Redesigning a minibinder against a HIT family protein

The target is a HIT (histidine triad) family protein from Clostridium thermarum, or possibly one domain of it.

Target sequence: MENCFICKKHKGENNASDFKIYEDQAVAIYHLDPGEGEVYLGYVFIEVKRHIPGLADMNDEESCAVGRMMKRTSAVYMKEFPVEHVYSFVIGHNIPHLHFHIVPRYKGSPREYWGVKVDEWPEAPRGNREAVLKFCSKLSALINAE

Starting design: MTYLEEELERLSDEELRDILAYYANGRRGFRKLSPSLRRLVRSMHPAYIADIQKAIRRILERRAARRR

Co-folded model of the target and the binder:
């Protein structure tokens, strides 16, 4: 709990908290924190707010909120960005607090980079802190207009 | 993070700078990393990118201070 990266983020206790896009009673969405470098734009996490380790631990309210926000985020990506596909995966063994990676595949992405490695594509849209905050503002406005 | 910092402390200055460059370039230079560094960065959760950068800078600064 006190040492959980995601719990700390949700309490505003680390720099990753700056990249919030969405929040309700069950889940929150954050963009990946670029630190002092760059990251793949649109790499977001849908995070369950309660500290639970895995999929089987969700209650019905949480599972519905996750499904709703996976659909809403993906629909916004497909409609408002040059995105052709959205990847969703759960791993969690290094951070045992349930979170879903939601990662867009931009049009023009070579097939050799498809899948969980899509953010390694050299020509992919990337941004520093300023660009990520701008992306977060745009995505947040679009997600909340739904 | 303590275990991750211990792993980073075992790396040479050149290896640490390679990881910094990798993250500075948004992870686009994966194929330019040595095989051991590829395995290491693949084991690190992307959410820790900022913390890893800070830890590496801290290590490099400490090593530079010792050489003066």
């Amino acid at each position: 709990m006190e040492n959980c990266f995601i719990c700390k983020k949700h309490k505003g206790e680390n720099n990753a908290s700056d990249f919030k896009i969405y929040e309700d009673q069950a889940v929150a969405i954050y963009h990946l924190d670029p630190g002092e470098g760059e990251v793949y734009l649109g790499y977001v996490f849908i995070e369950v707010k309660r500290h639970i380790p895995g999929l089987a631990d969700m209650n019905d309210e949480e599972s519905c909120a996750v499904g709703r926000m996976m659909k809403r985020t993906s629909a916004v990506y497909m409609k408002e960005f040059p995105v052709e596909h959205v990847y969703s995966f759960v791993i969690g063994h290094n951070i045992p607090h349930l979170h879903f990676h939601i990662v867009p595949r931009y049009k023009g992405s070579p097939r050799e980079y498809w899948g969980v490695k899509v953010d390694e594509w050299p020509e992919a849209p990337r941004g520093n802190r300023e660009a990520v905050l701008k992306f977060c503002s745009k995505l947040s406005a679009l997600i909340n207009a739904e | 993070m303590t275990y991750l910092e211990e792993e980073l402390e075992r790396l040479s200055d050149e290896e640490l700078r390679d990881i910094l460059a990798y993250y500075a370039n948004g992870r686009r230079g994966f194929r330019k990393l040595s095989p051991s560094l590829r395995r290491l960065v693949r084991s690190m959760h992307p959410a820790y990118i900022a913390d890893i950068q800070k830890a590496i800078r801290r290590i490099l600064e400490r090593r530079a201070a010792r050489r003066r």

The starting design is a helical minibinder of 68 residues. It has no reliably predicted position on the target, so its side chains cannot yet be assigned partners. All structures and binding outcomes here come from computation, not from measurement. Each mutant is built on the running best and compared with it, and the changes are always in the binder.

1. Pro46→Asp + Arg57→Met alters two residues in the binder's fifth helix, neither with a known contact. Here's the takeaway for this pair: predicted binding holds about steady. Asp46 lies against the target's Ile91, Gly92 and Asn94 and hydrogen-bonds to Asn94 and the backbone from Gly92 to Ile95, while Met57 finds no lasting partner. Plausible hydrogen bonds need not add up to a better design, and the start remains the running best.

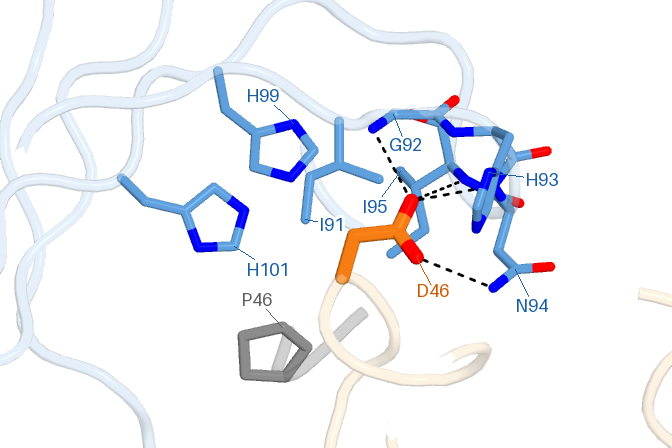
Pro46→Asp near the target's Ile91 to Ile95, with the old binder laid onto the new pose; close-ups show the old side chain gray, the new one orange and target residues blue. Dashes in these pictures mark polar contacts in a single prediction; some don't hold up in repeat predictions, and the text doesn't count them.

2. Arg57→Asn replaces the same unplaced arginine with a short, neutral side chain. Should this change be made, recognition of the target is predicted to deteriorate. The mutant also lacks a dependable placement, so there are no contacts to explain the decline. Arg57 stays.

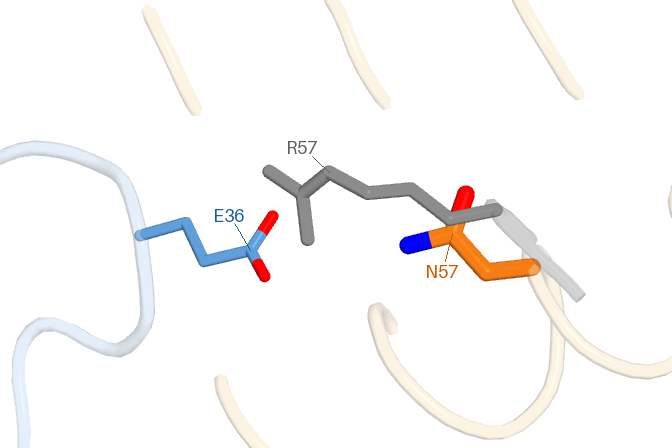
Arg57→Asn, shown with the target's Glu36.

3. Arg27→Tyr + Ala50→Gly changes a loop residue and one in the fifth helix, again without established partners. The modelled interface after these changes is plausibly less stable. The binder's position is still uncertain. Losing a positive charge could matter, as could a helix-loosening glycine, but the two cannot be separated and both are dropped.

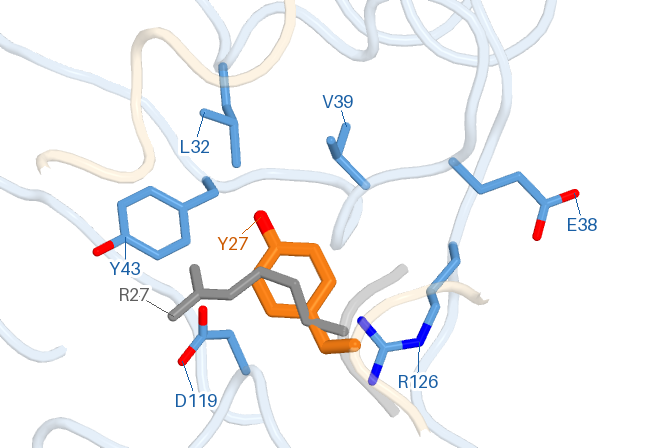
Arg27→Tyr, with target residues including Glu38, Asp119 and Arg126.

4. Phe30→Ile swaps an aromatic ring in the third helix, with no assignable contact, for a smaller branched side chain. With this change, predicted binding improves. The binder now takes a defined position, with Ile30 resting against the target's Glu120. Isoleucine may fit where the ring was awkward, though that contact hardly explains the whole gain. This mutant becomes the running best.

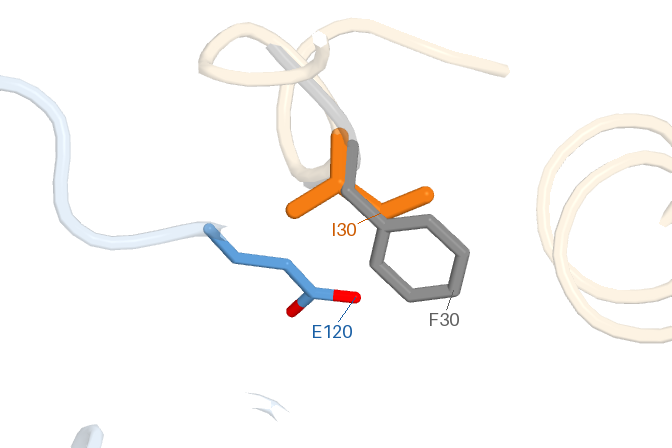
Phe30→Ile beside the target's Glu120.

5. Ile49→Val shortens a fifth-helix residue that only grazes the target's Leu32, Asp33, Pro34 and Val39. The Ile49→Val variant, set against the running best, is a weaker predicted binder of the target. Its placement becomes uncertain. Even light contact may depend on isoleucine's reach, and valine is also less comfortable in a helix. Ile49 is kept.

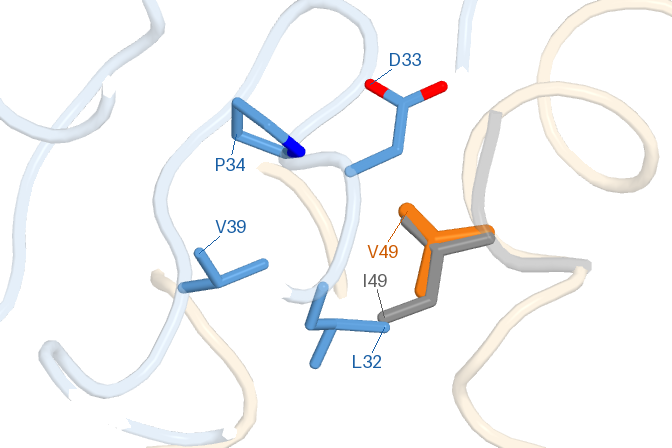
Ile49→Val near the target's Leu32, Asp33, Pro34 and Val39.

6. Tyr23→Met + Tyr48→Glu replaces two tyrosines. Tyr23, in the second helix, makes a backbone-to-backbone hydrogen bond with the target's Glu38, and Tyr48, in the fifth, leans on the target's Phe5 and Ile95. Computed binding after the pair is weaker, and the binder loses its defined position. Methionine could keep a backbone bond, so a charged glutamate facing hydrophobic partners is the likelier cause, though neither change is tested alone. Both tyrosines stay.

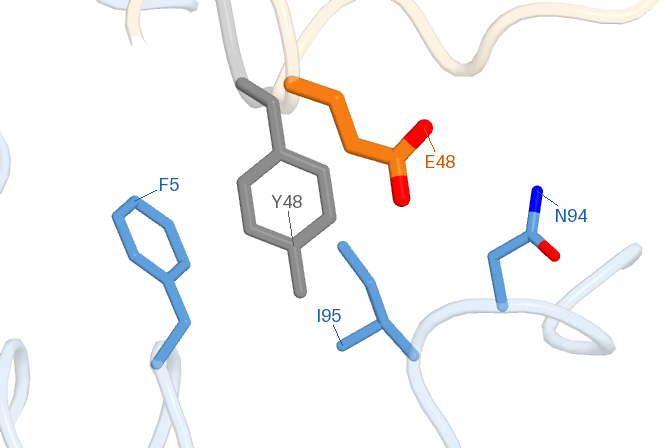
Tyr48→Glu with the target's Phe5, Asn94 and Ile95.

7. Arg27→Glu reverses the charge of a loop residue that forms a salt bridge with the target's Asp119. Here's the takeaway for this change: predicted binding deteriorates sharply. No trustworthy arrangement remains. Glutamate would face the acidic Asp119 and neighbouring Glu120, probably turning attraction into repulsion. The running best is unchanged.

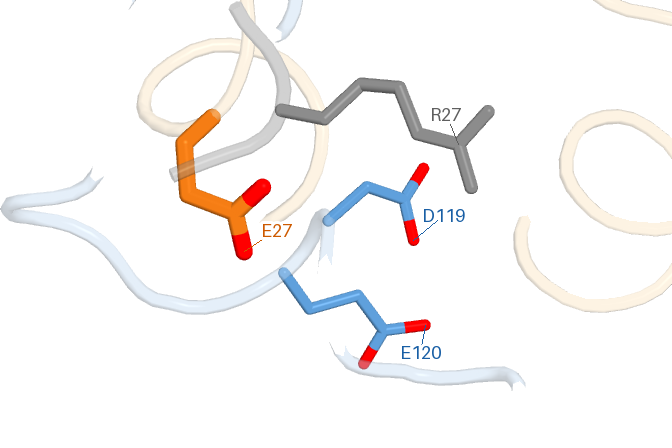
Arg27→Glu near the target's Asp119 and Glu120.

8. Arg28→Tyr + Ala47→Asn alters the third and fifth helices. Arg28 forms a salt bridge with the target's Glu38, hydrogen-bonds to the backbone of Pro122, and lies along Pro122 and the like-charged Arg126; Ala47 touches the target's Phe5. Should these changes be made, recognition of the target is expected to deteriorate greatly. The model can no longer place the binder with confidence. Tyrosine cannot supply the salt bridge, and asparagine may be too large or polar beside Phe5, but their shares are unknown. Neither is kept.

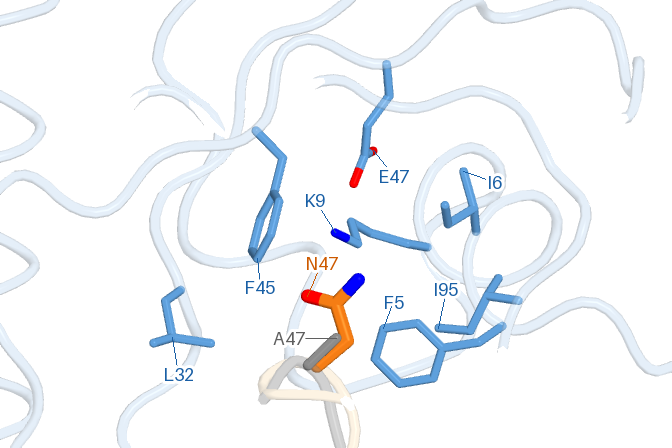
Ala47→Asn, with target residues including Phe5, Leu32, Phe45 and Ile95.

9. Arg28→Trp changes only the arginine that reaches the target's Glu38, Pro122 and Arg126. The modelled interface after this change is plausibly far less stable, again without a settled position. Both aromatic replacements thus appear in much poorer mutants, and this one isolates the site. Arginine's charge and hydrogen bonding seem to outweigh any repulsion from Arg126, and Arg28 stays.

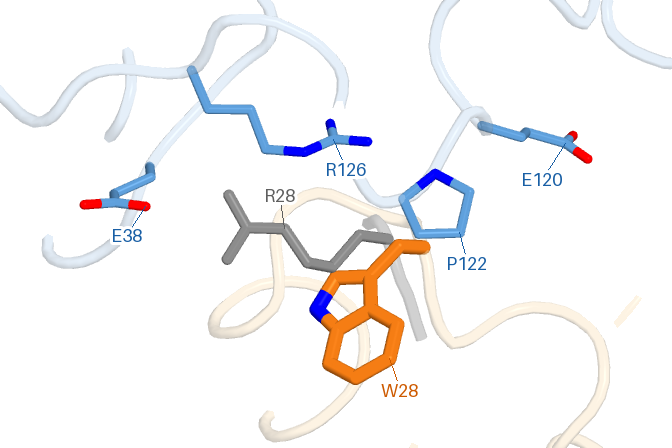
Arg28→Trp among the target's Glu38, Glu120, Pro122 and Arg126.

10. Ala24→Leu + Arg27→Lys enlarges a second-helix residue that just brushes the target's Gly37 and Glu38, and exchanges the partner of the target's Asp119 for another basic residue. With this pair, predicted binding improves greatly. Leu24 sits against Glu36 and bonds backbone to backbone with Glu38, while Lys27 preserves the salt bridge. Elsewhere, the binder's Gly26 gains a backbone bond to Glu38, Ala50 meets Asp33, and Pro46 trades Leu32 for His101. The binder appears to seat more snugly along the target loop, although neither change can claim the credit alone. Both enter the running best.

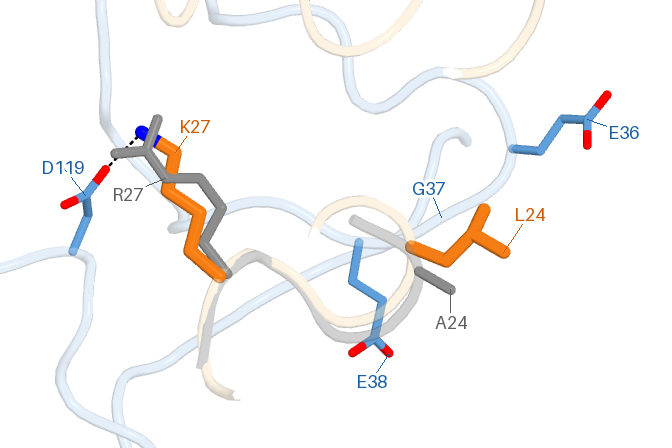
Ala24→Leu + Arg27→Lys with the target's Glu36, Gly37, Glu38 and Asp119.

11. Lys27→Asn + Ile49→Tyr replaces the lysine paired with the target's Asp119 and the isoleucine now resting on the target's Leu32 and Val39. This variant, set against the running best, is a much weaker predicted binder. Asn27 only skims Asp119, Glu120 and Arg126, and Tyr49 keeps Leu32 but not Val39. The binder's Pro46 regains Leu32, while Ala47 loses Phe45. The missing salt bridge fits the earlier declines when position 27 lost its positive charge, but tyrosine's bulk may contribute. Both changes are discarded.

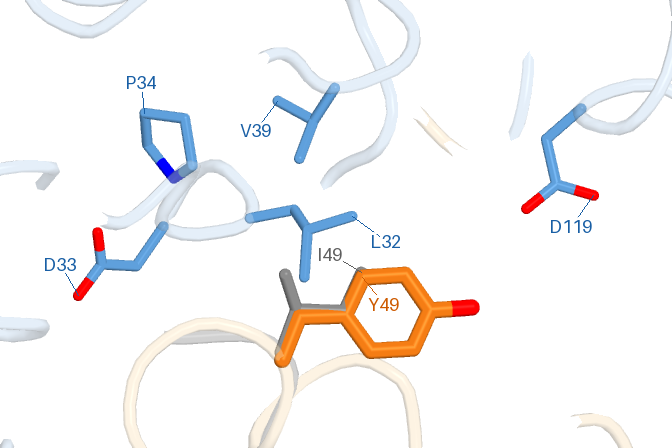
Ile49→Tyr, with target residues including Leu32, Pro34 and Val39.

12. Leu24→Arg puts a positive charge in place of the leucine that lies against the target's Glu36 and shares a backbone bond with Glu38. Computed binding after this change is weaker. Yet Arg24 keeps the backbone bond and forms a salt bridge with Glu36. An exposed ion pair competes with water and restrains a flexible side chain, so it may be worth less than leucine's close fit. Leu24 remains.

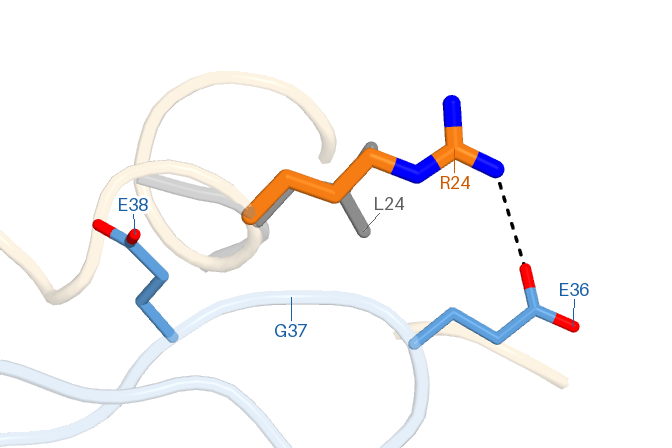
Leu24→Arg beside the target's Glu36, Gly37 and Glu38.

13. Arg31→Phe replaces a third-helix residue that forms a salt bridge with the target's Glu112 and a hydrogen bond to Tyr113. Here's the takeaway for this change: predicted binding holds roughly steady. Phe31 makes only glancing contact with Tyr113, and the binder's Pro46 picks up Leu32. Either this salt bridge contributes little or the small rearrangement offsets its loss. The running best keeps Arg31.

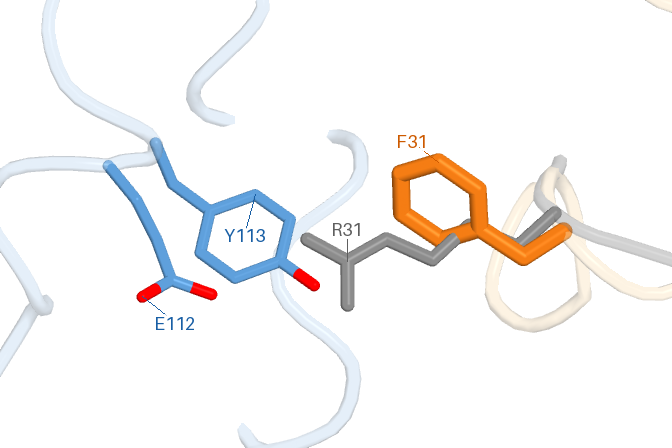
Arg31→Phe near the target's Glu112 and Tyr113.

14. His45→Asp changes the loop residue just before the fifth helix, which nestles against the target's Phe45, Ile95 and His99 and hydrogen-bonds to His99. Should this change be made, recognition of the target is predicted to improve. Asp45 retains the Ile95 contact and the His99 hydrogen bond, and the binder's Pro46 now reaches Leu32. The smaller side chain may let the helix settle closer, and aspartate is well suited to capping the start of a helix. This mutant becomes the running best.

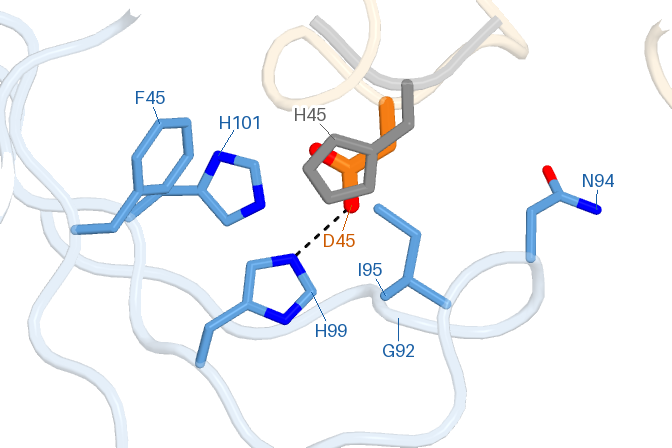
His45→Asp, with target residues including Phe45, Ile95, His99 and His101.

15. Ala47→Gly + Ile49→Ser trims two fifth-helix residues, which touch the target's Phe45 and Leu32 respectively. The modelled interface after these changes is plausibly less stable. Gly47 is only loosely near Phe5, Leu32 and Phe45, Ser49 grazes Asp33, and the binder's Pro46 loses Leu32. Less hydrophobic contact and a more flexible helix are both reasonable explanations, with neither change isolated. The pair is dropped.

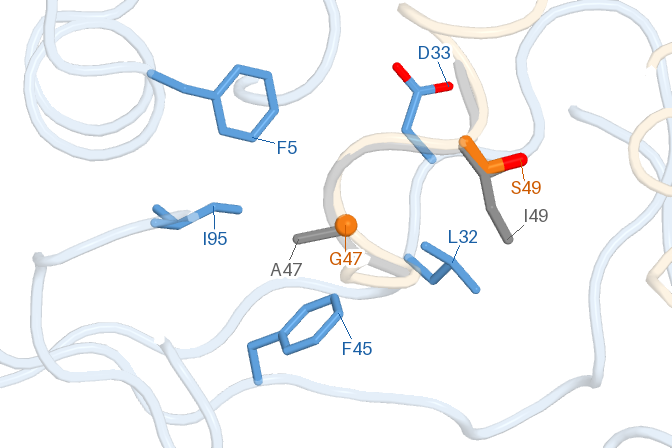
Ala47→Gly + Ile49→Ser with the target's Phe5, Leu32, Asp33, Phe45 and Ile95.

16. Gln53→His replaces a fifth-helix glutamine that hydrogen-bonds to the target's backbone at Pro34 and Glu36. With this change, predicted binding weakens. His53 lies against Gly35 and Glu36 and keeps the bond to Glu36, but the Pro34 bond disappears, as does the contact between the binder's Ala50 and Asp33. A flexible amide probably matches this backbone better than a rigid ring. Gln53 stays.

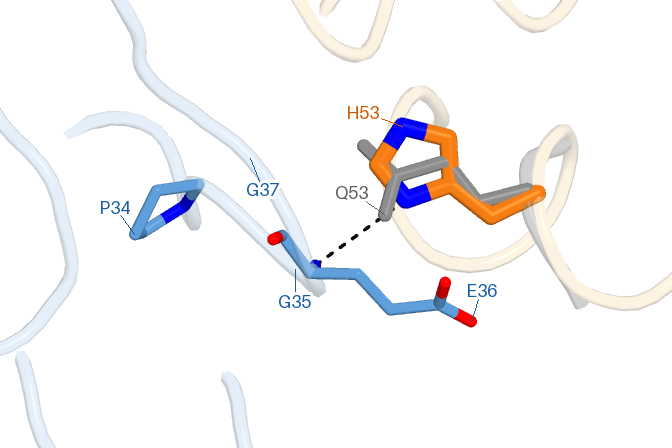
Gln53→His along the target's Pro34, Gly35, Glu36 and Gly37.

The best design overall is mutant 14, carrying Ala24→Leu + Arg27→Lys + Phe30→Ile + His45→Asp. It has a confidently modelled interface and far better predicted binding than the start.

Final design: MTYLEEELERLSDEELRDILAYYLNGKRGIRKLSPSLRRLVRSMDPAYIADIQKAIRRILERRAARRR

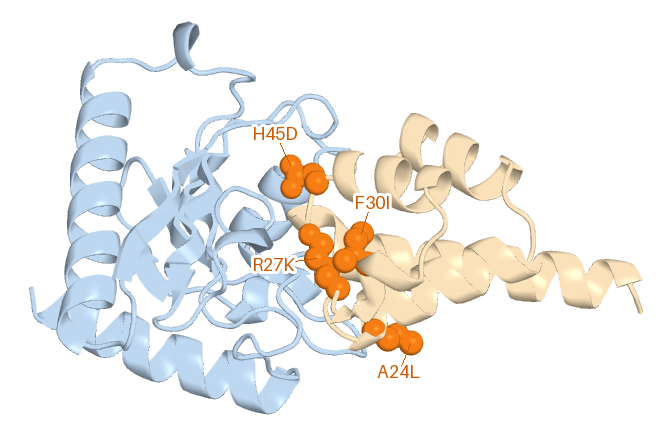
The whole final complex, with the target pale blue, the binder pale orange and side chains that differ from the start as orange spheres.

Against this target, the predictions favor positive charge at binder positions 27 and 28: lysine or arginine facing the target's Asp119, and arginine reaching Glu38 and Pro122. Nearby, they favor isoleucine over phenylalanine at 30, against Glu120, and leucine over arginine at 24, against Glu36, with the backbones of residues 24 and 26 bonded to Glu38. The binder's Arg31 appears replaceable. Its Arg42 and Arg57 also form salt bridges in the final model, with Glu120 and Glu36, though neither is varied in that setting.

Around the fifth helix, the predictions favor aspartate at 45 to hydrogen-bond with the target's His99, and glutamine at 53 to meet the backbone of Pro34 and Glu36. Between them, the binder's Pro46, Ala47, Tyr48 and Ile49 cover the target's hydrophobic Phe5, Leu32, Phe45 and Ile95, although most evidence here comes from paired changes. The predictions argue against an acidic or neutral residue at 27, an aromatic at 28, shrinking Ile49, making this hydrophobic face more polar, and assuming that every added salt bridge will help.